Designing a minibinder for a YbjN domain-containing protein

The target is a YbjN domain-containing protein from a Myxococcales bacterium, possibly a single domain of it.

Target sequence: MQSSDKLESYMLRMDLPHEPIAGSENTWLVAPENLRHSAIVVRAEDPIVVFTAPVFEVRETTPNREALYRELLVLNEELLHAAYGLQGKQIVLSGALQMENLDFAEFQAMIDDMTLSLDIHLDRLAPWRPENSQEAS

Starting binder sequence: GVEILESEKVSLGSLTVFAVEAENDDGDKVQVLVFIFADDLEVLSEEEVEEYIYDSVEDIFKALSR

Co-folded model of the target and the binder:
């Protein structure tokens, strides 16, 4: 079974809304029902699959960046399957799994953990989030 | 500078993703994803969205430079 077929089968089993990005067979935008402020990009890059959820952009106007980065490190200690990081200026929550031994339970756990973590952490990160993003709830 | 060759968007949930193909002055090409949250998209003009995409792609080329 091709990696993309396996991943899409898991998305279907979870009844997970998803759309291919730019018609790609290896990359999807995924929107779990309980994830209200972002979505997850799932990308197959054999031998791994990468999950990335953008959180918000660090801007020149973002206050007290040292405290923000310290808080992200603190939150990483609470995470089970993913970690906060920076891609350029964009704060992201990211995780990766091995494709060879990937099963439905591991795929579901990654999506659920990322979704729950983003929801739980929303208020703790609000002091640093740009004003427009704060209106999402 | 950079030149945007193609741009396609997909929206799902609270996120819009632009799949962008771009080229720099050296002829290097990239395909990248640019994220704009729905709340931001509601308040940005089309010109501001285009500028954000351009700046985001330019930053990616800078990160990839030798």
């Amino acid at each position: 079974m091709q990696s993309s077929d396996k991943l899409e089968s898991y998305m279907l089993r979870m009844d997970l809304p998803h759309e291919p990005i730019a018609g790609s067979e290896n990359t999807w935008l995924v929107a779990p029902e309980n994830l209200r402020h972002s979505a997850i990009v799932v990308r197959a890059e054999d031998p791994i699959v990468v999950f990335t959820a953008p959180v918000f952009e660090v801007r020149e106007t973002t206050p007290n960046r040292e405290a923000l980065y310290r808080e992200l490190l603190v939150l990483n200690e609470e995470l089970l399957h993913a970690a906060y990081g920076l891609q350029g200026k964009q704060i992201v929550l990211s995780g990766a799994l091995q494709m060879e031994n990937l099963d439905f339970a591991e795929f579901q756990a990654m999506i659920d953990d990322m979704t729950l973590s983003l929801d739980i952490h929303l208020d703790r990160l609000a002091p640093w989030r740009p004003e427009n993003s704060q209106e999402a709830s | 500078g950079v030149e945007i060759l193609e741009s396609e968007k997909v929206s799902l949930g609270s996120l819009t993703v632009f799949a962008v193909e771009a080229e720099n002055d050296d002829g290097d090409k990239v395909q990248v994803l640019v994220f704009i949250f729905a709340d931001d998209l509601e308040v940005l003009s089309e010109e501001e969205v285009e500028e954000y995409i351009y700046d985001s792609v330019e930053d990616i080329f800078k990160a990839l430079s030798r």

All structures and outcomes here are computed by a prediction model, not measured, and real binding may differ.

1. What does A63→D, in the binder's second helix, do to the starting design? Result: The predicted effect is positive. A63 has no lasting contact with the target, whereas the aspartate grazes target G88, and binder D59 now rests against its salt-bridge partner, target K89. A polar side chain may help seat the helix beside this loop. This mutant becomes the template, the best design so far and the basis for further mutations.

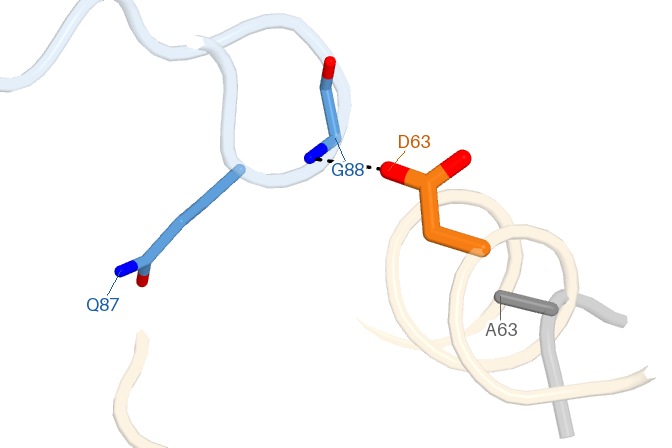
A63→D near target Q87 and G88, with the old side chain gray, the new one orange and target residues blue. Here and below, any dashes link polar atoms that lie close in one sampled model; the text follows the consensus of the predictions, so the two can differ.

2. How does the binder fare with L12→N in its first strand, plus Y52→L and I60→K in its second helix? Result: It is less likely to bind, by the model. L12 covers target P17, H18, E19, L29, V30 and A31, but the polar asparagine keeps only L29. L52 only skims target E57, K60 loses a light touch on target Q87 and G88, and binder D59 loses its salt bridge. Reduced hydrophobic contact at position 12 is a plausible cause, though the mutations cannot be separated.

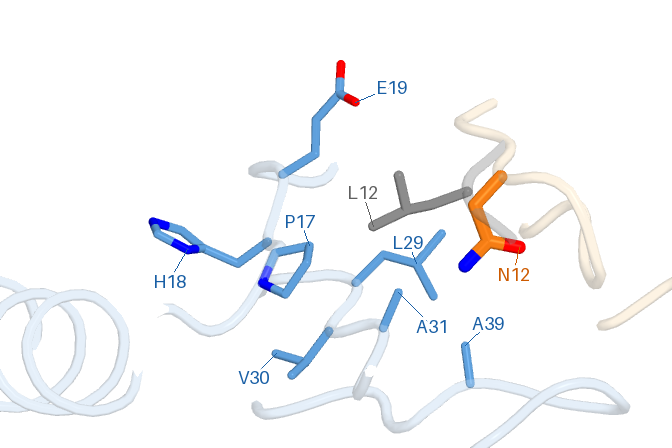
L12→N beside target P17, H18, E19, L29, V30 and A31.

3. What follows from E8→L and F35→T, in the binder's first and third strands? Result: The calculation strongly disfavors the pair. The model cannot place this binder reliably, so there are no new contacts to read. In the template, E8 lies against target A22, and F35 against target V41 and P54. A small polar threonine would probably leave that hydrophobic patch uncovered, but E8→L may also contribute.

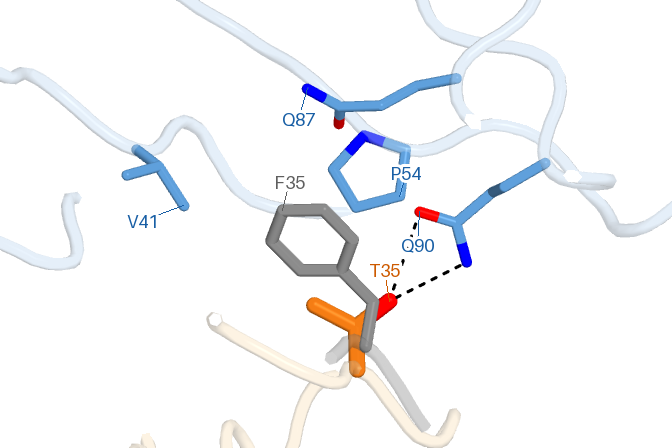
F35→T with target V41, P54, Q87 and Q90.

4. What if the binder takes E8→I, S14→Y and I60→S together? Result: The predicted effect is large and negative. Again, no trustworthy binding arrangement emerges. The template's S14, in a loop, hydrogen-bonds to the backbone of target R36 and S38 and lies against target H37, where tyrosine may be too bulky. The contact of E8 with target A22 and the faint ones of I60 are also at stake, so the cause is uncertain.

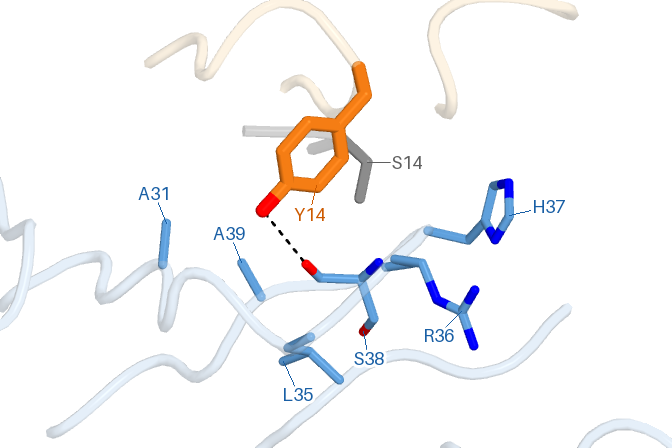
S14→Y near target R36, H37, S38 and A39.

5. What comes of V10→T in the binder's first strand with V49→I in its second helix? Result: This mutant is favored by the calculation and becomes the template. Threonine resembles valine in shape and keeps the contact with target I21, while gaining a hydrogen bond to the backbone of target A22. Binder E8 also reaches target G23, although L12 loses target P17 and S14 its bond to target R36. Position 49 has no persistent target contact before or after, so T10 is the likelier contributor, though it is not tested alone.

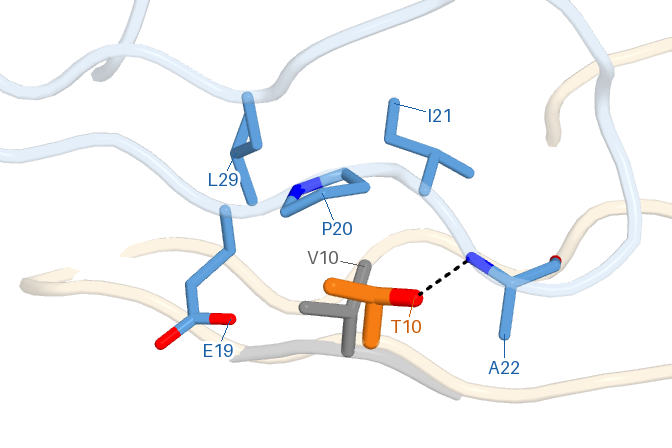
V10→T beside target E19, P20, I21, A22 and L29.

6. How do L12→I and F37→L, in the binder's first and third strands, compare with the template? Result: By the model, the mutant is much less likely to bind. I12 gains target P17 but gives up E19 and V30. F37 spans target S38, P54, V55 and F56, whereas leucine reaches only S38 and F56. Both replacements are hydrophobic, which suggests that shape matters at one or both sites.

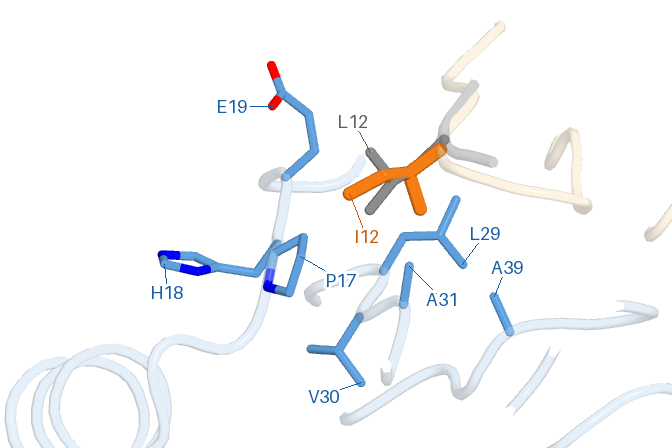
L12→I among target P17, H18, E19, L29, V30 and A31.

7. What does L12→F do by itself? Result: Its predicted effect is negative. The ring adds target P17 but loses V30, and binder Y52 loses a hydrogen bond to target E57. Every replacement so far at position 12 gives up V30, hinting that leucine fits this surface in a way that extra bulk cannot match.

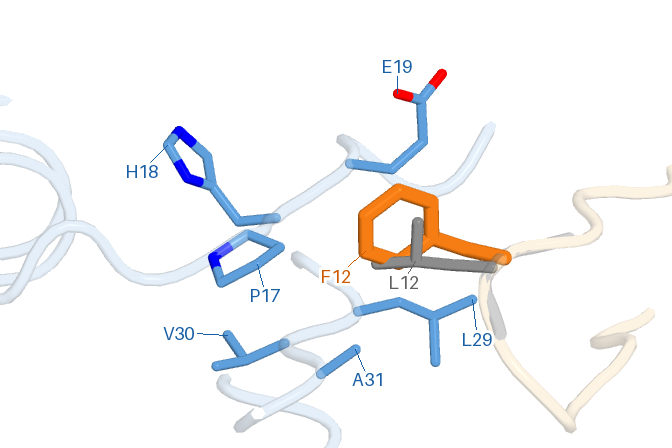
L12→F with target P17, H18, E19, L29, V30 and A31.

8. How does the model treat L12→R combined with F37→I? Result: It strongly disfavors them. Arginine retains only target L29 and A31, and brings a charge to a largely nonpolar patch. I37 keeps target P54 and V55 but loses S38 and F56. Binder F35 picks up target T52 and Q90, which apparently cannot offset thinner coverage at both mutated sites.

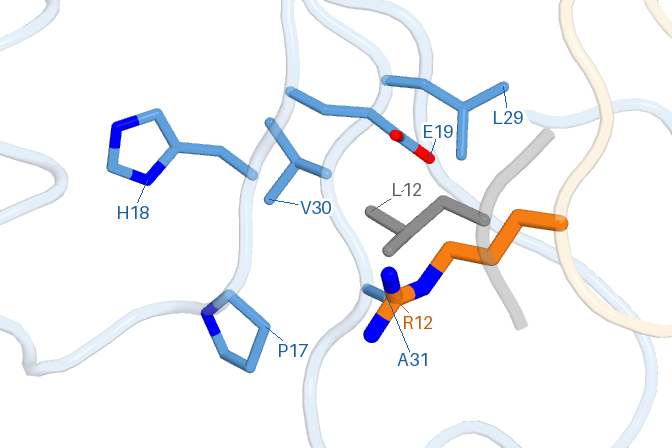
L12→R near target H18, E19, L29, V30 and A31.

9. Does I36→L, in the binder's third strand, change the prediction? Result: The predicted effect is about neutral, and the template stays. Neither side chain makes lasting contact with the target, while target E19 simply passes from binder L12 to T10. Strand side chains alternate in direction, so a residue between F35 and F37 probably faces away from the interface.

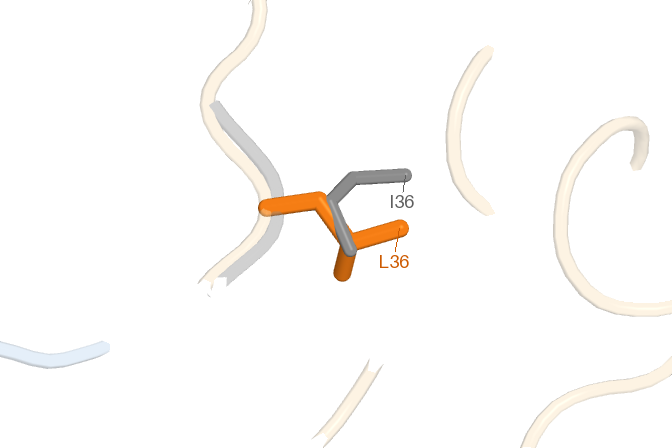
I36→L, with no target residue close enough to be drawn.

10. What happens with L15→Y in the binder's second strand? Result: Binding becomes far less likely, by the model. L15 sits against target A39 and P54. Tyrosine keeps A39, adds target A31 and S38, and hydrogen-bonds to the backbone of target L35 and S38, but leaves P54. Binder S14 and F37 both lose target S38, and binder V17 loses target L29. The larger ring seems to make its contacts at its neighbors' expense.

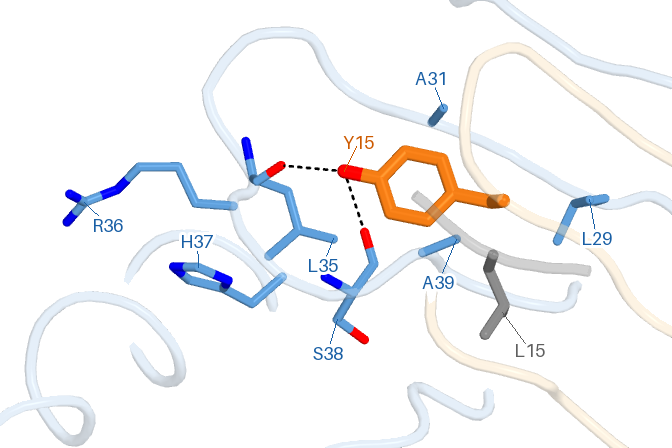
L15→Y among target A31, L35, R36, H37, S38 and A39.

11. What is the effect of D63→E in the binder's second helix? Result: The calculation rates it about level with the template, which is retained. In this template D63 hydrogen-bonds to the backbone of target G88, which the longer glutamate merely brushes. That bond appears dispensable, at least while the position stays acidic.

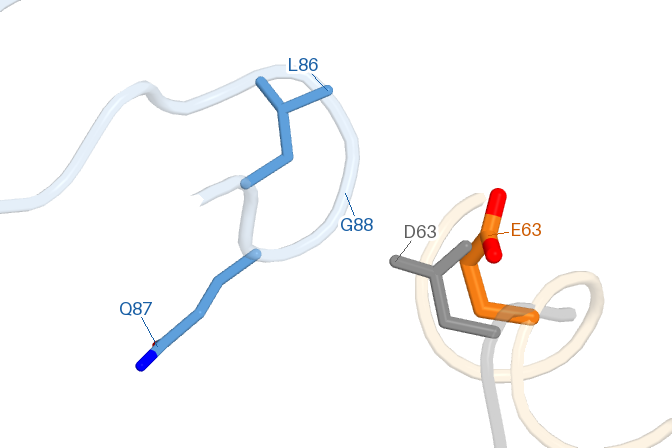
D63→E beside target L86, Q87 and G88.

12. How do L33→I and F35→W in the binder's third strand fare with D59→E in its second helix? Result: The combination is disfavored by the calculation. L33 contacts target I21 and V41 and makes a backbone hydrogen bond to target Q87, whereas I33 has only glancing contacts. Tryptophan keeps target V41 and P54 and adds T52 and Q87, but E59 lacks the salt bridge to target K89. The losses may outweigh the broader ring, whose own effect is unknown.

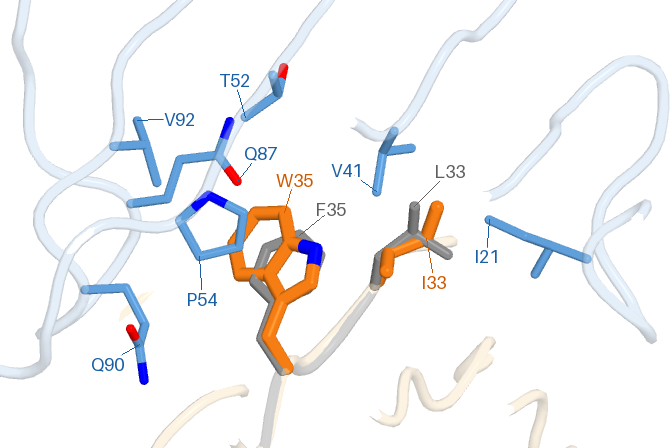
F35→W and L33→I with target I21, V41, T52, P54 and Q87.

13. What do S14→N, F37→I and Y52→H do together? Result: Their predicted effect is negative. N14 bonds to the backbone of target R36 but loses the serine's contacts with target H37 and S38. I37 has no stable hold on the target, and H52 only grazes target E57, without the tyrosine's hydrogen bond. The vacated surface at position 37 is a likely cause, though not an isolated one.

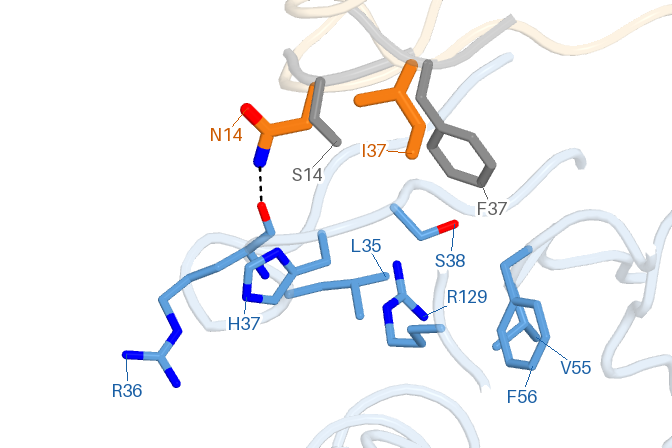
F37→I and S14→N near target R36, H37, S38, V55 and F56.

14. What about Y52→E alone, in the binder's second helix? Result: By the model, it is about as likely to bind as the template, which stays. A ring that touches and hydrogen-bonds to target E57 gives way to a negative charge near that same acidic residue. Repulsion might be expected, so the contacts do not explain the outcome. Position 52 seems to contribute little.

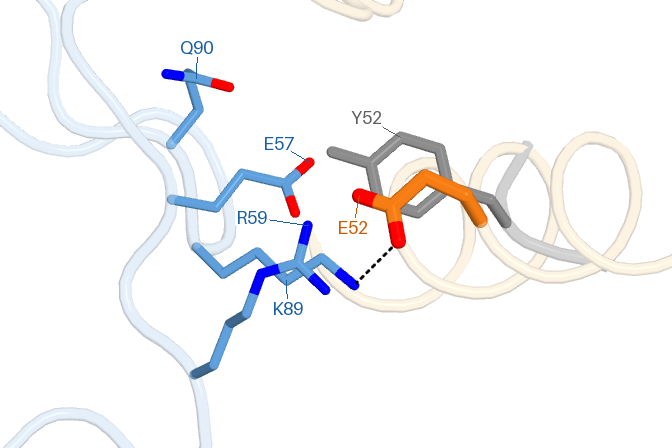
Y52→E near target E57, R59, K89 and Q90.

15. How does F37→M compare on its own? Result: The calculation disfavors it. Methionine lies against target H37 and abandons S38, P54, V55 and F56, while binder S14 regains its bond to target R36. Like leucine and isoleucine, it covers less of this patch than phenylalanine, suggesting that a broad, flat ring suits the site.

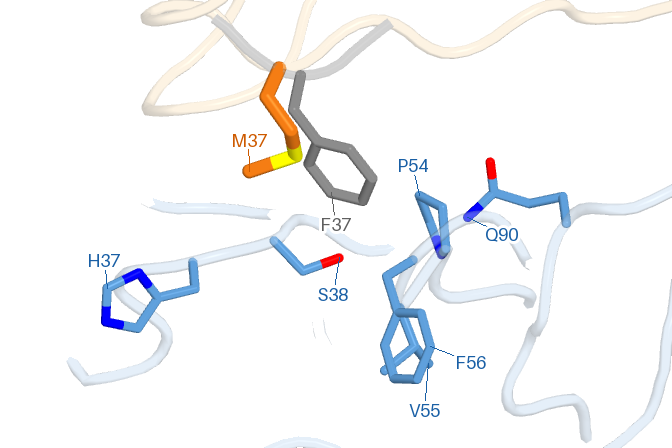
F37→M with target H37, S38, P54, V55 and F56.

16. What follows from V30→A and I36→L in the binder's third strand, together with Y52→H? Result: The mutant is more likely to bind, by the model, and becomes the template. Positions 30 and 36 have no regular target contact in either form, and H52 only skims target E57. Elsewhere, binder Q31 gains a hydrogen bond to target S24 and binder S14 one to the backbone of target R36, while L33 loses target I21. The benefit may be indirect, through how the strands settle, and no single mutation can be credited.

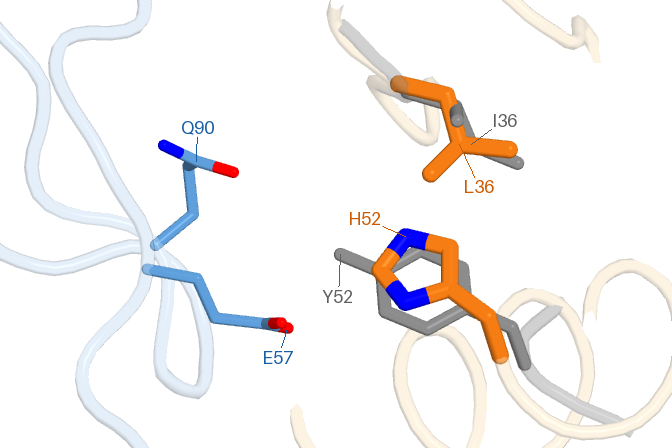
Y52→H and I36→L, with target E57 and Q90.

17. How does the binder respond to S11→R, L15→Y and F37→I, one in each strand? Result: The predicted effect is strongly negative. Position 11 trades a faint touch on target L29 for one on E19. Y15 again bonds to the backbone of target S38 and leaves P54, while I37 slips off the target. Binder S14 loses its hold on target R36, H37 and S38, consistent with the crowding suspected for L15→Y alone.

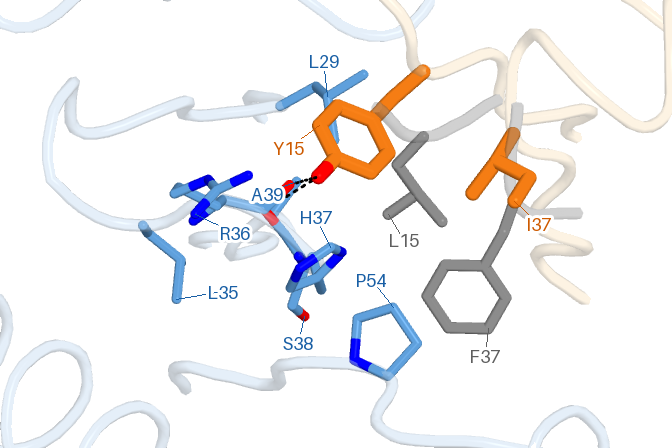
L15→Y and F37→I near target R36, H37, S38, A39 and P54.

The best design overall is mutant 16, which carries V10→T, V30→A, I36→L, V49→I, Y52→H and A63→D. The calculation favors it by a wide margin over the start and models its interface with confidence.

Final binder sequence: GVEILESEKTSLGSLTVFAVEAENDDGDKAQVLVFLFADDLEVLSEEEIEEHIYDSVEDIFKDLSR

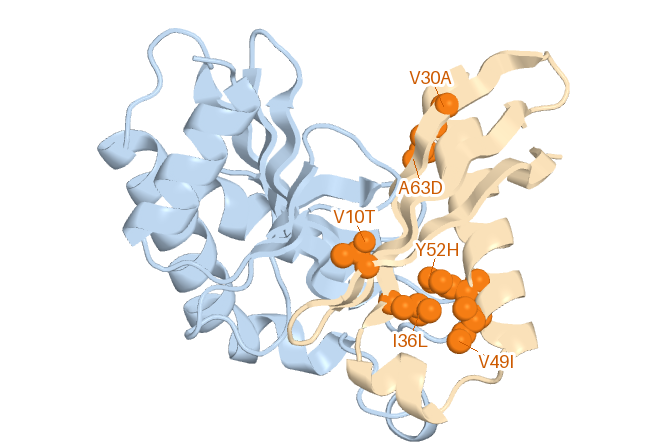
The final complex, with the target pale blue, the binder pale orange and side chains that differ from the start as orange spheres.

For this target, the predictions favor a hydrophobic strand face with closely fitted side chains. Single mutations support leucine at binder position 12, over target H18, L29, V30 and A31; leucine at 15, against target A39 and P54; and phenylalanine at 37, across target S38, P54, V55 and F56. Phenylalanine at 35, on target V41 and P54, also looks worth keeping, though it is changed only in combinations.

Around that face, the favored design places small polar side chains near the target backbone: binder T10 by A22, S14 by R36 and S38, and D63 by G88, where glutamate serves about as well. Binder E8 and Q31 engage target G23, and binder D40 and D59 form salt bridges with target R59 and K89. Binder positions 36 and 52 appear tolerant. The predictions argue against bulky rings at 12 or 15, non-aromatic replacements at 37, and new hydrogen bonds that cost the neighboring residues their contacts.